Engineer: The target is an HTH gntR-type domain-containing protein from Actinomycetes.

Target sequence: MTTSSPSTVGRIVRAPKTAELIATDLRRQIVKGDLQPGATLPPEVQLMGQYGVSRPTLREAFRILETETLIIVRRGSRGGAQVMTPDSSVAARYVGLLLQLRQTTVLDVYEARMVVEPYCARLLAKRRTTADLADMRQCIADLSAVVEAGIEAVPDARLWTDLTYQFHVLIFERCGNQTLAVQCEVLAEIVATHLHQTIVQGFSADNAPAARFRRTIRSYEKMVGFVEAKDAEAAEAHWRSHMEGAGKTIFADQPRDRPVVDLFN

Starting nanobody, numbered sequentially like the target: EVQLLESGGGLVQPGGSLRLSCAASGRPFRPYSMAWFRQAPGKERELVSEINFLGKTNYADSVKGRFTISRDNSKNTLYLQMNSLKPEDTAVYYCNAKSGWGAYAEDYWGQGTLVTVSS

In silico complex, binder last:
């Protein structure tokens, strides 16, 4: 490239489309919280006036935001565009597809969880609140109630599975690191269908002993004890040991090379 | 299995208030993500508000600032406080509970309660 008088020095630089600029502005407002989840954007006519653009240009900006799952455009004359916040299930679908294309196994994903979740347990022990402890204890009480009622019925197996997942959620959501929380959410969601199937199928077998489920409850009680004491090292070590033991049970009767389950169905 | 029963609907004048209740039975609803949906005549069912097991709430824009979702886990009851009601809020309101994950998620629905906002 030269700046000589007979030739152009620079390269062609394409300015962002006006629709991209509008999408960027609206995205910024959503991220800042000026437009909160559940809010409807102003009517299209108003936004056209505010941005000085045509309706096709504004709708192009909406398509950009809708592709990013930041809004949903409702049908009907008064539906408008509603602000959304993508949750972990949306991210897990795209990450899960990538892992499927890489021939990733459920065991591979579970191993990754064993790297990150125990560290979340360490952070939770350092940062826990009284509310965190109360929520963890309530989850254990709900699990105990399921065991006391007998967990042979399919609805009770689903409830048990939900509650055990919720205990993991409490650990990584309340650890005080949002980056780790999002990563744990995504990884757990990717394998949730497989783990749910495995646990439910185990209840259909003729040997789902209450003693195994009570051992899980005791393990959670021990975890709460370390978190209450703010014993970060013990909390981390216990949660790693818990997940290692749970993994042995989960994968004992399953092919170790089982691929990641399709999350789109 | 959880059973859901809505109540508290009725006829109210514009600007008025109603409180909807959804009683859960069969088992505690604490672990469920709970929601209110509504369906006006000739329209699709739409989300009004939701509250997860940690108490985090979301609202449709059309009701934000006017409606409040809450849950009382000790009474197994979900509530929707509806203030400043408008004619466009007229609909059958449904209680929803969601259990499970991904392809194994299951929705449980009540039978609905009618809210009519009219002079």
């Amino acid at each position: 490239m030269t700046t000589s008088s007979p030739s152009t020095v620079g390269r062609i630089v394409r300015a962002p489309k006006t629709a991209e600029l509008i999408a960027t502005d609206l995205r910024r407002q959503i991220v800042k919280g000026d437009l909160q989840p559940g809010a409807t954007l102003p009517p299209e006519v108003q936004l056209m006036g505010q941005y000085g653009v045509s309706r096709p240009t504004l709708r192009e900006a909406f398509r950009i935001l809708e592709t990013e799952t930041l809004i949903i455009v409702r049908r009907g004359s008064r539906g408008g565009a509603q602000v959304m916040t993508p949750d972990s299930s949306v991210a897990a679908r795209y990450v899960g597809l990538l892992l499927q294309l890489r021939q990733t196994t459920v065991l591979d994903v579970y191993e990754a969880r064993m790297v990150v979740e125990p560290y979340c347990a360490r952070l939770l022990a350092k940062r826990r609140t009284t509310a965190d402890l109360a929520d963890m204890r309530q989850c254990i009480a709900d699990l105990s109630a399921v065991v006391e009622a007998g967990i042979e019925a399919v609805p009770d197996a689903r409830l048990w599975t939900d509650l055990t997942y919720q205990f993991h959620v409490l650990i990584f959501e309340r650890c005080g690191n949002q980056t780790l929380a999002v990563q744990c959410e995504v990884l757990a969601e990717i394998v949730a269908t497989h783990l749910h199937q495995t646990i439910v199928q185990g209840f259909s077998a003729d040997n789902a002993p209450a003693a195994r489920f009570r051992r899980t409850i005791r393990s959670y009680e021990k975890m709460v004890g370390f978190v209450e004491a703010k014993d970060a090292e013990a909390a981390e070590a216990h949660w790693r040991s818990h997940m290692e033991g749970a993994g042995k049970t989960i994968f004992a009767d399953q092919p170790r090379d089982r691929p990641v389950v399709d999350l789109f169905n | 299995e959880v059973q859901l029963l809505e109540s508290g609907g009725g006829l109210v004048q514009p600007g008025g208030s109603l409180r909807l209740s959804c009683a859960a039975s069969g088992r505690p609803f604490r672990p469920y993500s709970m929601a209110w949906f509504r369906q006006a005549p000739g329209k699709e069912r739409e989300l009004v508000s939701e509250i997860n097991f940690l108490g985090k709430t979301n609202y449709a824009d059309s009701v934000k600032g006017r409606f409040t979702i809450s849950r009382d886990n000790s009474k197994n009851t979900l509530y929707l406080q509806m203030n400043s009601l408008k004619p466009e809020d007229t609909a059958v309101y449904y209680c929803n509970a969601k259990s499970g994950w991904g392809a194994y998620a299951e929705d449980y629905w009540g039978q609905g309660t009618l809210v009519t906002v009219s002079s």

Analyst: The structures and binding outcomes here are all computed, and none has been measured.

Engineer: How does the nanobody variant F53L/G100Y/Y104F stack up against our first template, the starting design?

Analyst: Far behind it in predicted binding. In the template, binder F53 in CDR2 rests on target Q166 and V169. In CDR3, the G100 backbone hydrogen-bonds to target D162, and Y104 lies against target T193 and H196. The variant cannot be placed reliably on the target, and no single swap can be blamed.

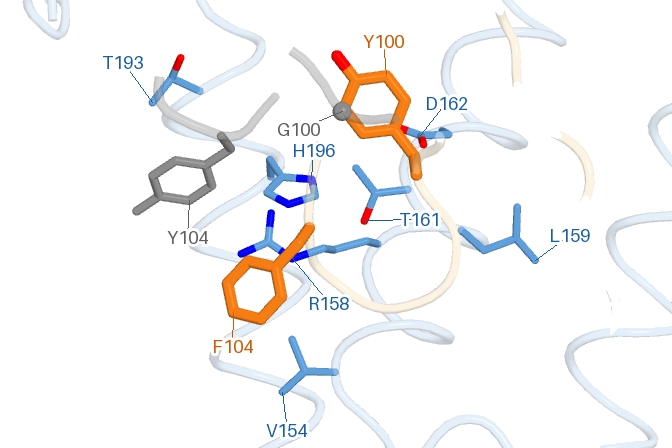
Y104F and G100Y laid onto the earlier pose near target R158, D162, T193 and H196, with old side chains gray, new ones orange and target residues blue. These views use one predicted model apiece and draw its polar contacts as dashes; only those that persist from model to model count as bonds in the text.

Engineer: Hypothetically, would P31V make the nanobody worse or better at binding?

Analyst: Better, by prediction, so this becomes the template. Like proline, this CDR1 valine touches target L159 and L163 and hydrogen-bonds through its backbone to target Q166. Elsewhere, binder P28 now meets target L159 and binder Y104 meets target R158, though binder R27 also approaches that like-charged arginine. The gain may come from the loops settling differently.

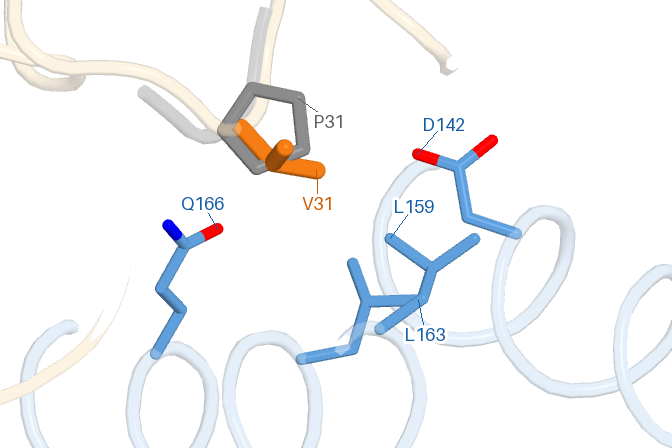
P31V with target D142, L159, L163 and Q166.

Engineer: True or false: K56R strengthens binding.

Analyst: False; predicted binding is essentially unchanged, and the template stays. The CDR2 lysine has no lasting contact, whereas arginine forms a salt bridge with target E173. Binder E46 also pairs with target R74. Surface charge pairs must compete with water, which may be why they add so little.

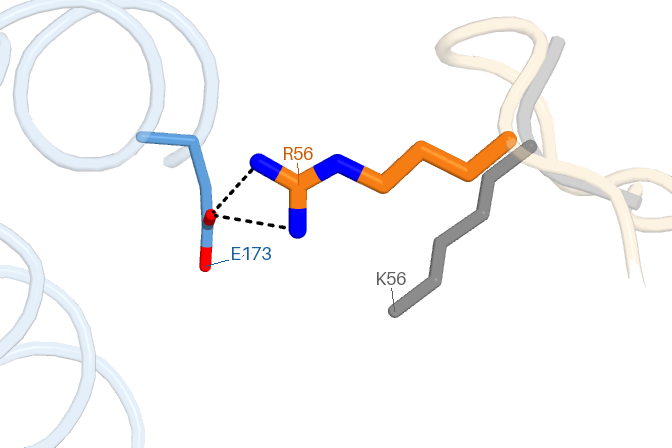
K56R with target E173.

Engineer: How does A103G compare with the template?

Analyst: Roughly level in the predictions, so alanine stays. In CDR3 it only grazes target T193, F264 and N265. Glycine makes a backbone hydrogen bond to target T193, but binder L54 loses its contact with target E173, and the two effects may cancel.

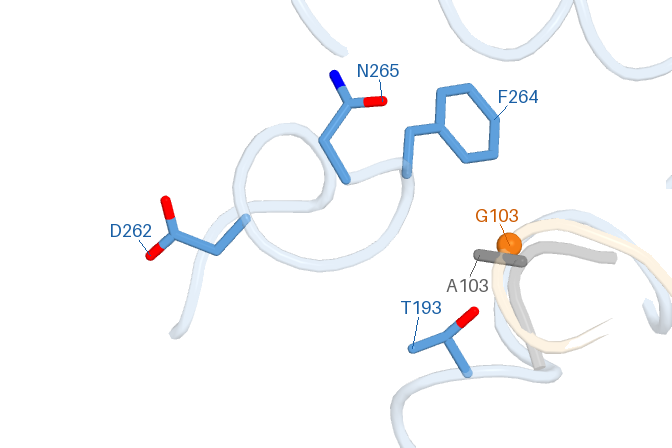
A103G with target T193, F264 and N265.

Engineer: Would Y104K make binding worse or better?

Analyst: Far worse, as modelled, so it is dropped. The tyrosine lies against target R158, T161 and H196, hydrogen-bonds to target D162, and bonds through its backbone to target R158. Lysine touches only target T193. A flexible, charged chain probably cannot replace the broad ring across these helical residues, and a new hydrogen bond from binder N58 to target T85 does not compensate.

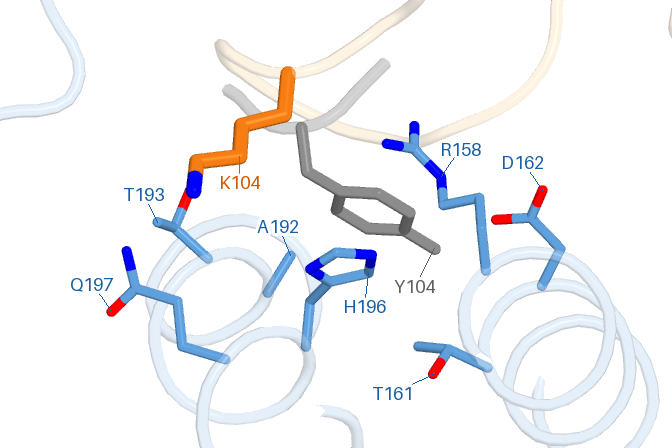
Y104K with target R158, T161, D162, T193 and H196.

Engineer: True or false: V31P/Y32R/K56R strengthens binding.

Analyst: True, predicted binding improves, and this is the new template. The swapped residues themselves touch little. The restored P31 gives up valine's contacts and just brushes target Q166. Positions 32 and 56 previously have no steady partner; now R32 skims target D87, Q166 and E189, and R56 skims target E173.

The pose shifts, however. Binder R30 leaves target Q138 to rest on target L163 and make a backbone hydrogen bond to Q166, while framework E44 bonds to the backbone of target R75. Binder R27 and P28 lose their packing on target R158 and L159. The new seating may explain the gain, but no one swap can claim it.

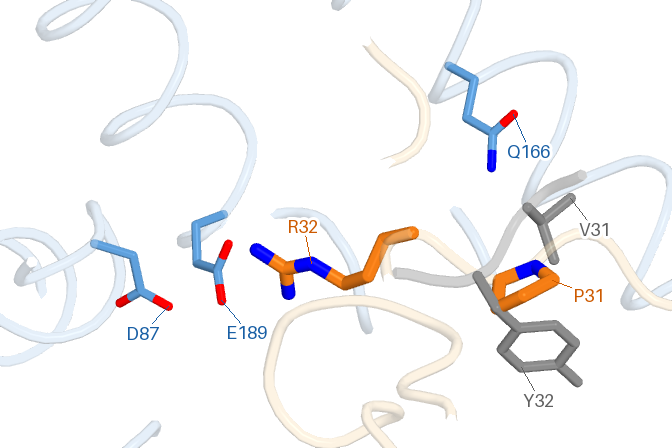
V31P and Y32R with target D87, Q166 and E189, the old binder laid onto the new pose.

Engineer: Where does R27F/F53L/L54F stand against the template?

Analyst: Far behind it in computed binding, so the template holds. The swaps remove binder R27's positive charge near target R158, but also alter two CDR2 contacts: F53 on target Q166 and V169, and L54 on target L170 and E173, with its backbone bonded to target R174. No dependable pose emerges to show which change does the harm.

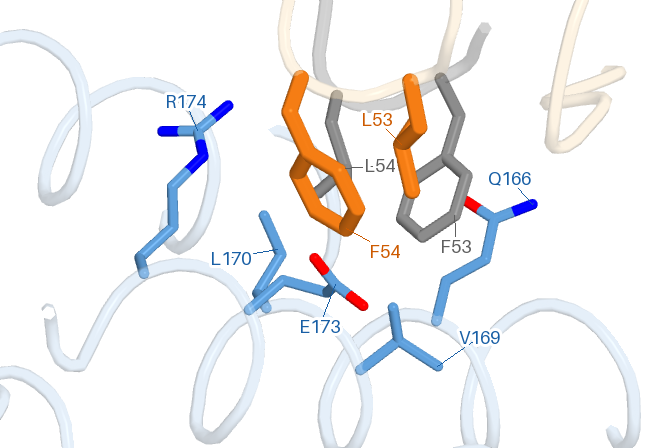
L54F and F53L with target Q166, V169, L170, E173 and R174.

Engineer: Would F53L/G100D/Y104F help or hurt binding?

Analyst: It is predicted to hurt badly and is set aside. In the template, binder F53 sits on target Q166 and V169, G100 is just within reach of target D162, and Y104 covers target T193, H196 and Q197. An aspartate at 100 could repel target D162, but with three swaps and no trustworthy pose, that is conjecture.

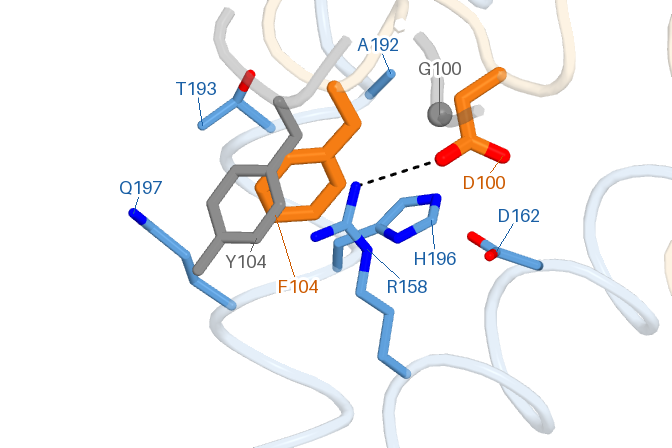
Y104F and G100D with target R158, D162, T193, H196 and Q197.

Engineer: True or false: R56K/N58Y/A105P tightens binding.

Analyst: False; predicted binding gets weaker, and the template stays. In CDR2, N58 only brushes target P37 and T85, while tyrosine settles onto target P37 and G38. Binder R32 also gains a salt bridge with target E189. However, lysine at 56 loses the light touch on target E173, and position 105 has no steady contact either way. The contacts don't readily explain the decline, though proline might constrain CDR3 unfavorably.

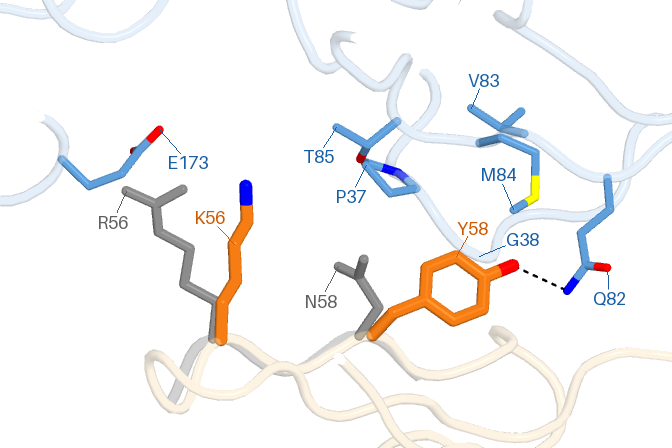
N58Y and R56K with target P37, G38, T85 and E173.

Engineer: How does N58F alone stack up?

Analyst: Ahead in predicted binding, and it becomes the template. Where asparagine hardly reaches the target, phenylalanine packs against target P37, G38, Q82 and M84. Binder L54 also gains contact with target V169, and binder D61 with target G38. A nonpolar ring plausibly suits the proline and methionine in this patch. Tyrosine reaches less of it, but its accompanying swaps keep us from blaming the hydroxyl.

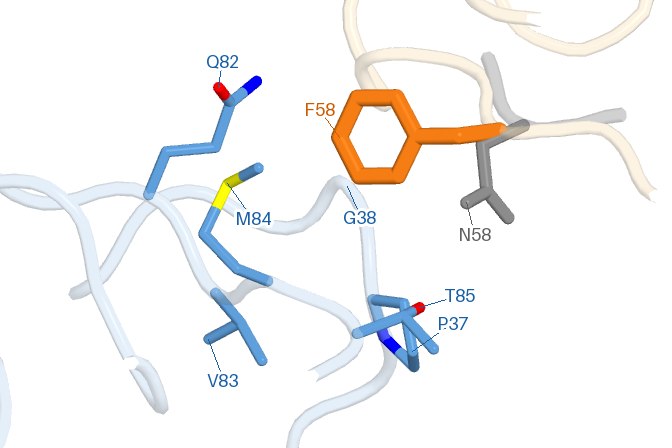
N58F with target P37, G38, Q82 and M84.

Engineer: Would Y59Q make the binder worse or better?

Analyst: Neither, by prediction, so the template is unchanged. Tyrosine and glutamine both merely skirt target P37 and G38, which suggests this CDR2 side chain matters little to the interface.

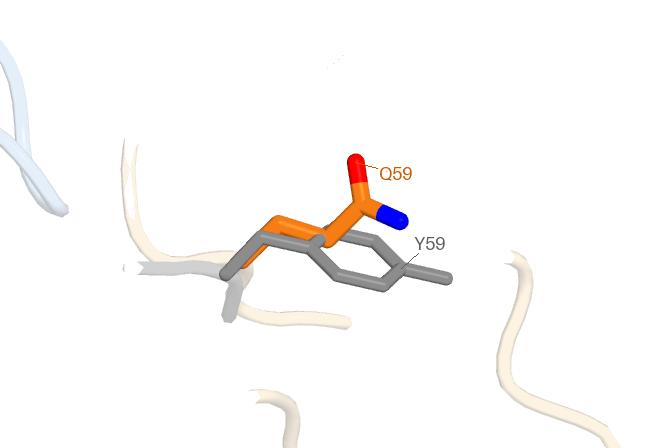
Y59Q, with no target residue near enough to be drawn.

Engineer: True or false: R56H/F58T/S99Q strengthens binding.

Analyst: False; modelled binding weakens, and the swaps are dropped. In this template binder R56 forms a salt bridge with target E173, which histidine loses. Threonine at 58 keeps only target P37 from the ring's patch, while glutamine at 99 preserves serine's hydrogen bond to target D162. Framework contacts with target R74 and G38 also go. These losses probably outweigh the new contacts from binder W101 and G102 to target E189.

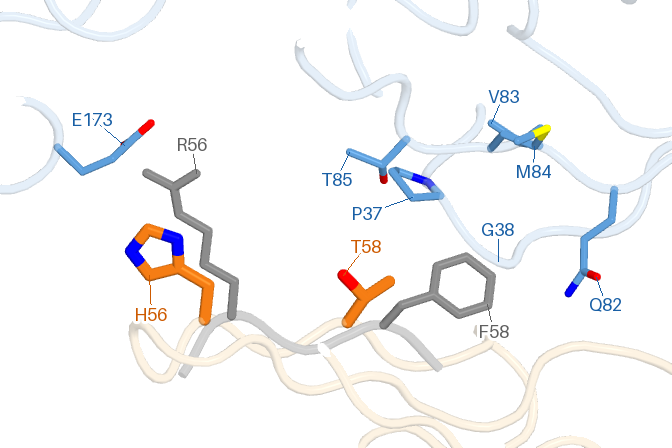
F58T and R56H with target P37, G38, Q82, M84 and E173.

Engineer: How does F29P/L54N/G100S fare against the template?

Analyst: Far behind it in the predictions, so nothing carries forward. Binder L54 lies across target V169, L170 and E173, with a backbone bond to R174. Asparagine touches and hydrogen-bonds to target E173 alone. Serine at 100 gains a hydrogen bond to target D162, but binder S99 loses its own, and position 29 remains peripheral. Lost nonpolar packing at 54 is a plausible cause, though it isn't isolated.

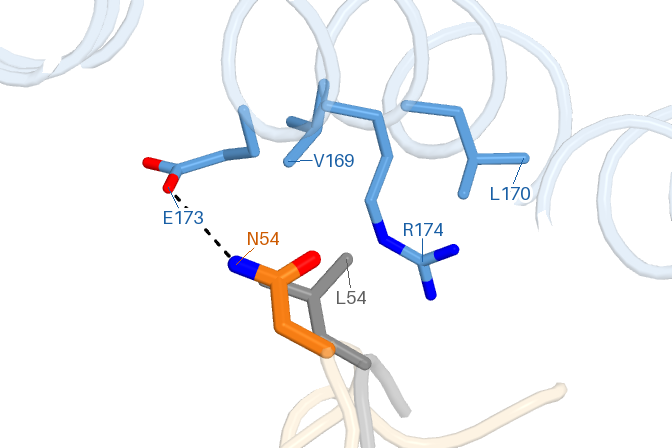
L54N with target V169, L170, E173 and R174.

Engineer: Hypothetically, is binding worse or better with F53H?

Analyst: Much worse, as computed, so phenylalanine stays. Histidine keeps the contact with target Q166 but loses V169, and a new contact between binder P28 and target L159 does not rescue it. This lone swap suggests that the smaller, more polar ring covers this part of the helix poorly.

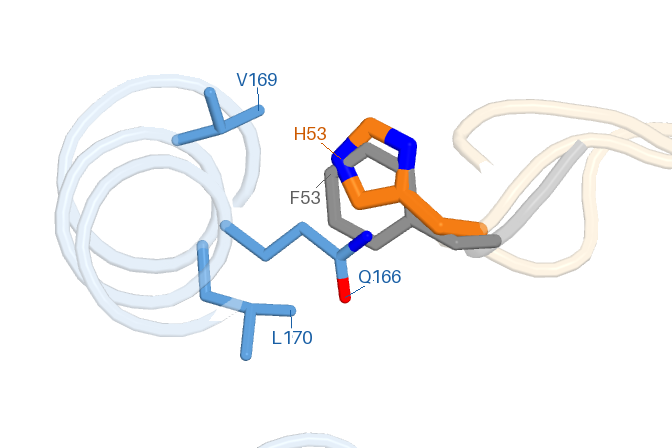
F53H with target Q166, V169 and L170.

Engineer: True or false: P28I/M34S/Y59Q improves binding.

Analyst: True, it is predicted to improve and becomes the template. In CDR1, P28 only grazes target D156 and L159, whereas isoleucine packs against the nonpolar target residues A145 and L159. Position 34 has no steady contact before or after, and 59 stays marginal. Binder K43 gains contact with target R78, while binder R30 leaves target L159. Isoleucine offers the most visible explanation, but an indirect effect of the other swaps remains possible.

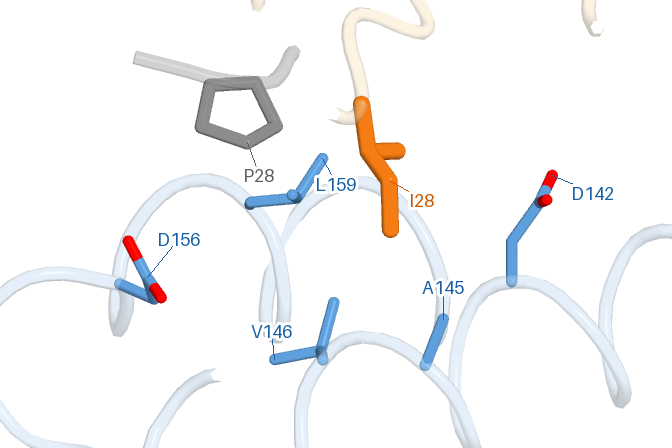
P28I with target A145, D156 and L159.

Engineer: How does S99T measure up to the template?

Analyst: About level in predicted binding, so serine stays. Its hydrogen bond to target D162 gives way to glancing contacts with target R158 and D162. Binder F58 loses target Q82, and binder K43 parts from target R78, removing both packing and a like-charge encounter. The serine's bond seems dispensable here.

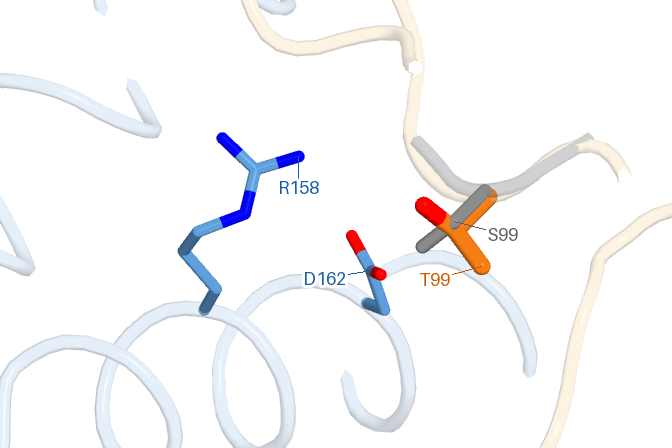
S99T with target R158 and D162.

Engineer: Which design comes out best overall?

Analyst: The one carrying P28I/Y32R/M34S/K56R/N58F/Y59Q, with position 31 back to proline. It is predicted to bind far better than the start, with a confidently modelled interface.

Its sequence is: EVQLLESGGGLVQPGGSLRLSCAASGRIFRPRSSAWFRQAPGKERELVSEINFLGRTFQADSVKGRFTISRDNSKNTLYLQMNSLKPEDTAVYYCNAKSGWGAYAEDYWGQGTLVTVSS

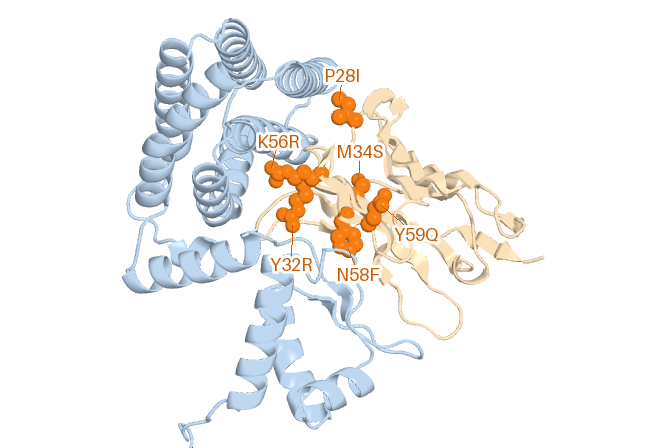
The whole final complex, with the target pale blue, the binder pale orange and side chains that differ from the start as orange spheres.

Engineer: What does this target want from a binder?

Analyst: The predictions favor nonpolar packing from CDR2: phenylalanine at 53 on target Q166 and V169, leucine at 54 across target V169, L170 and E173, and phenylalanine at 58 on target P37, G38, Q82 and M84. In CDR3 they favor tyrosine at 104 against target R158, T193 and H196. Single swaps support the choices at 53, 58 and 104. Leucine at 54, like isoleucine at 28 on target A145 and L159, rests on combined swaps.

Around these, the modelled interface keeps binder W101 on target D162, Y165 and Q166, plus salt bridges from binder R30 to target D142, R56 to target E173, and E106 to target R158. Positions 30, 101 and 106 are never varied, so their needs are inferred from contacts alone.

The predictions argue against histidine at 53 and lysine at 104. Replacing G100 or L54, or putting leucine at 53, also calls for caution, though these appear only alongside other swaps. An extra salt bridge or hydrogen bond alone need not improve predicted binding, so the favored approach is to keep the established rings and extend nonpolar contact where the binder only brushes the target.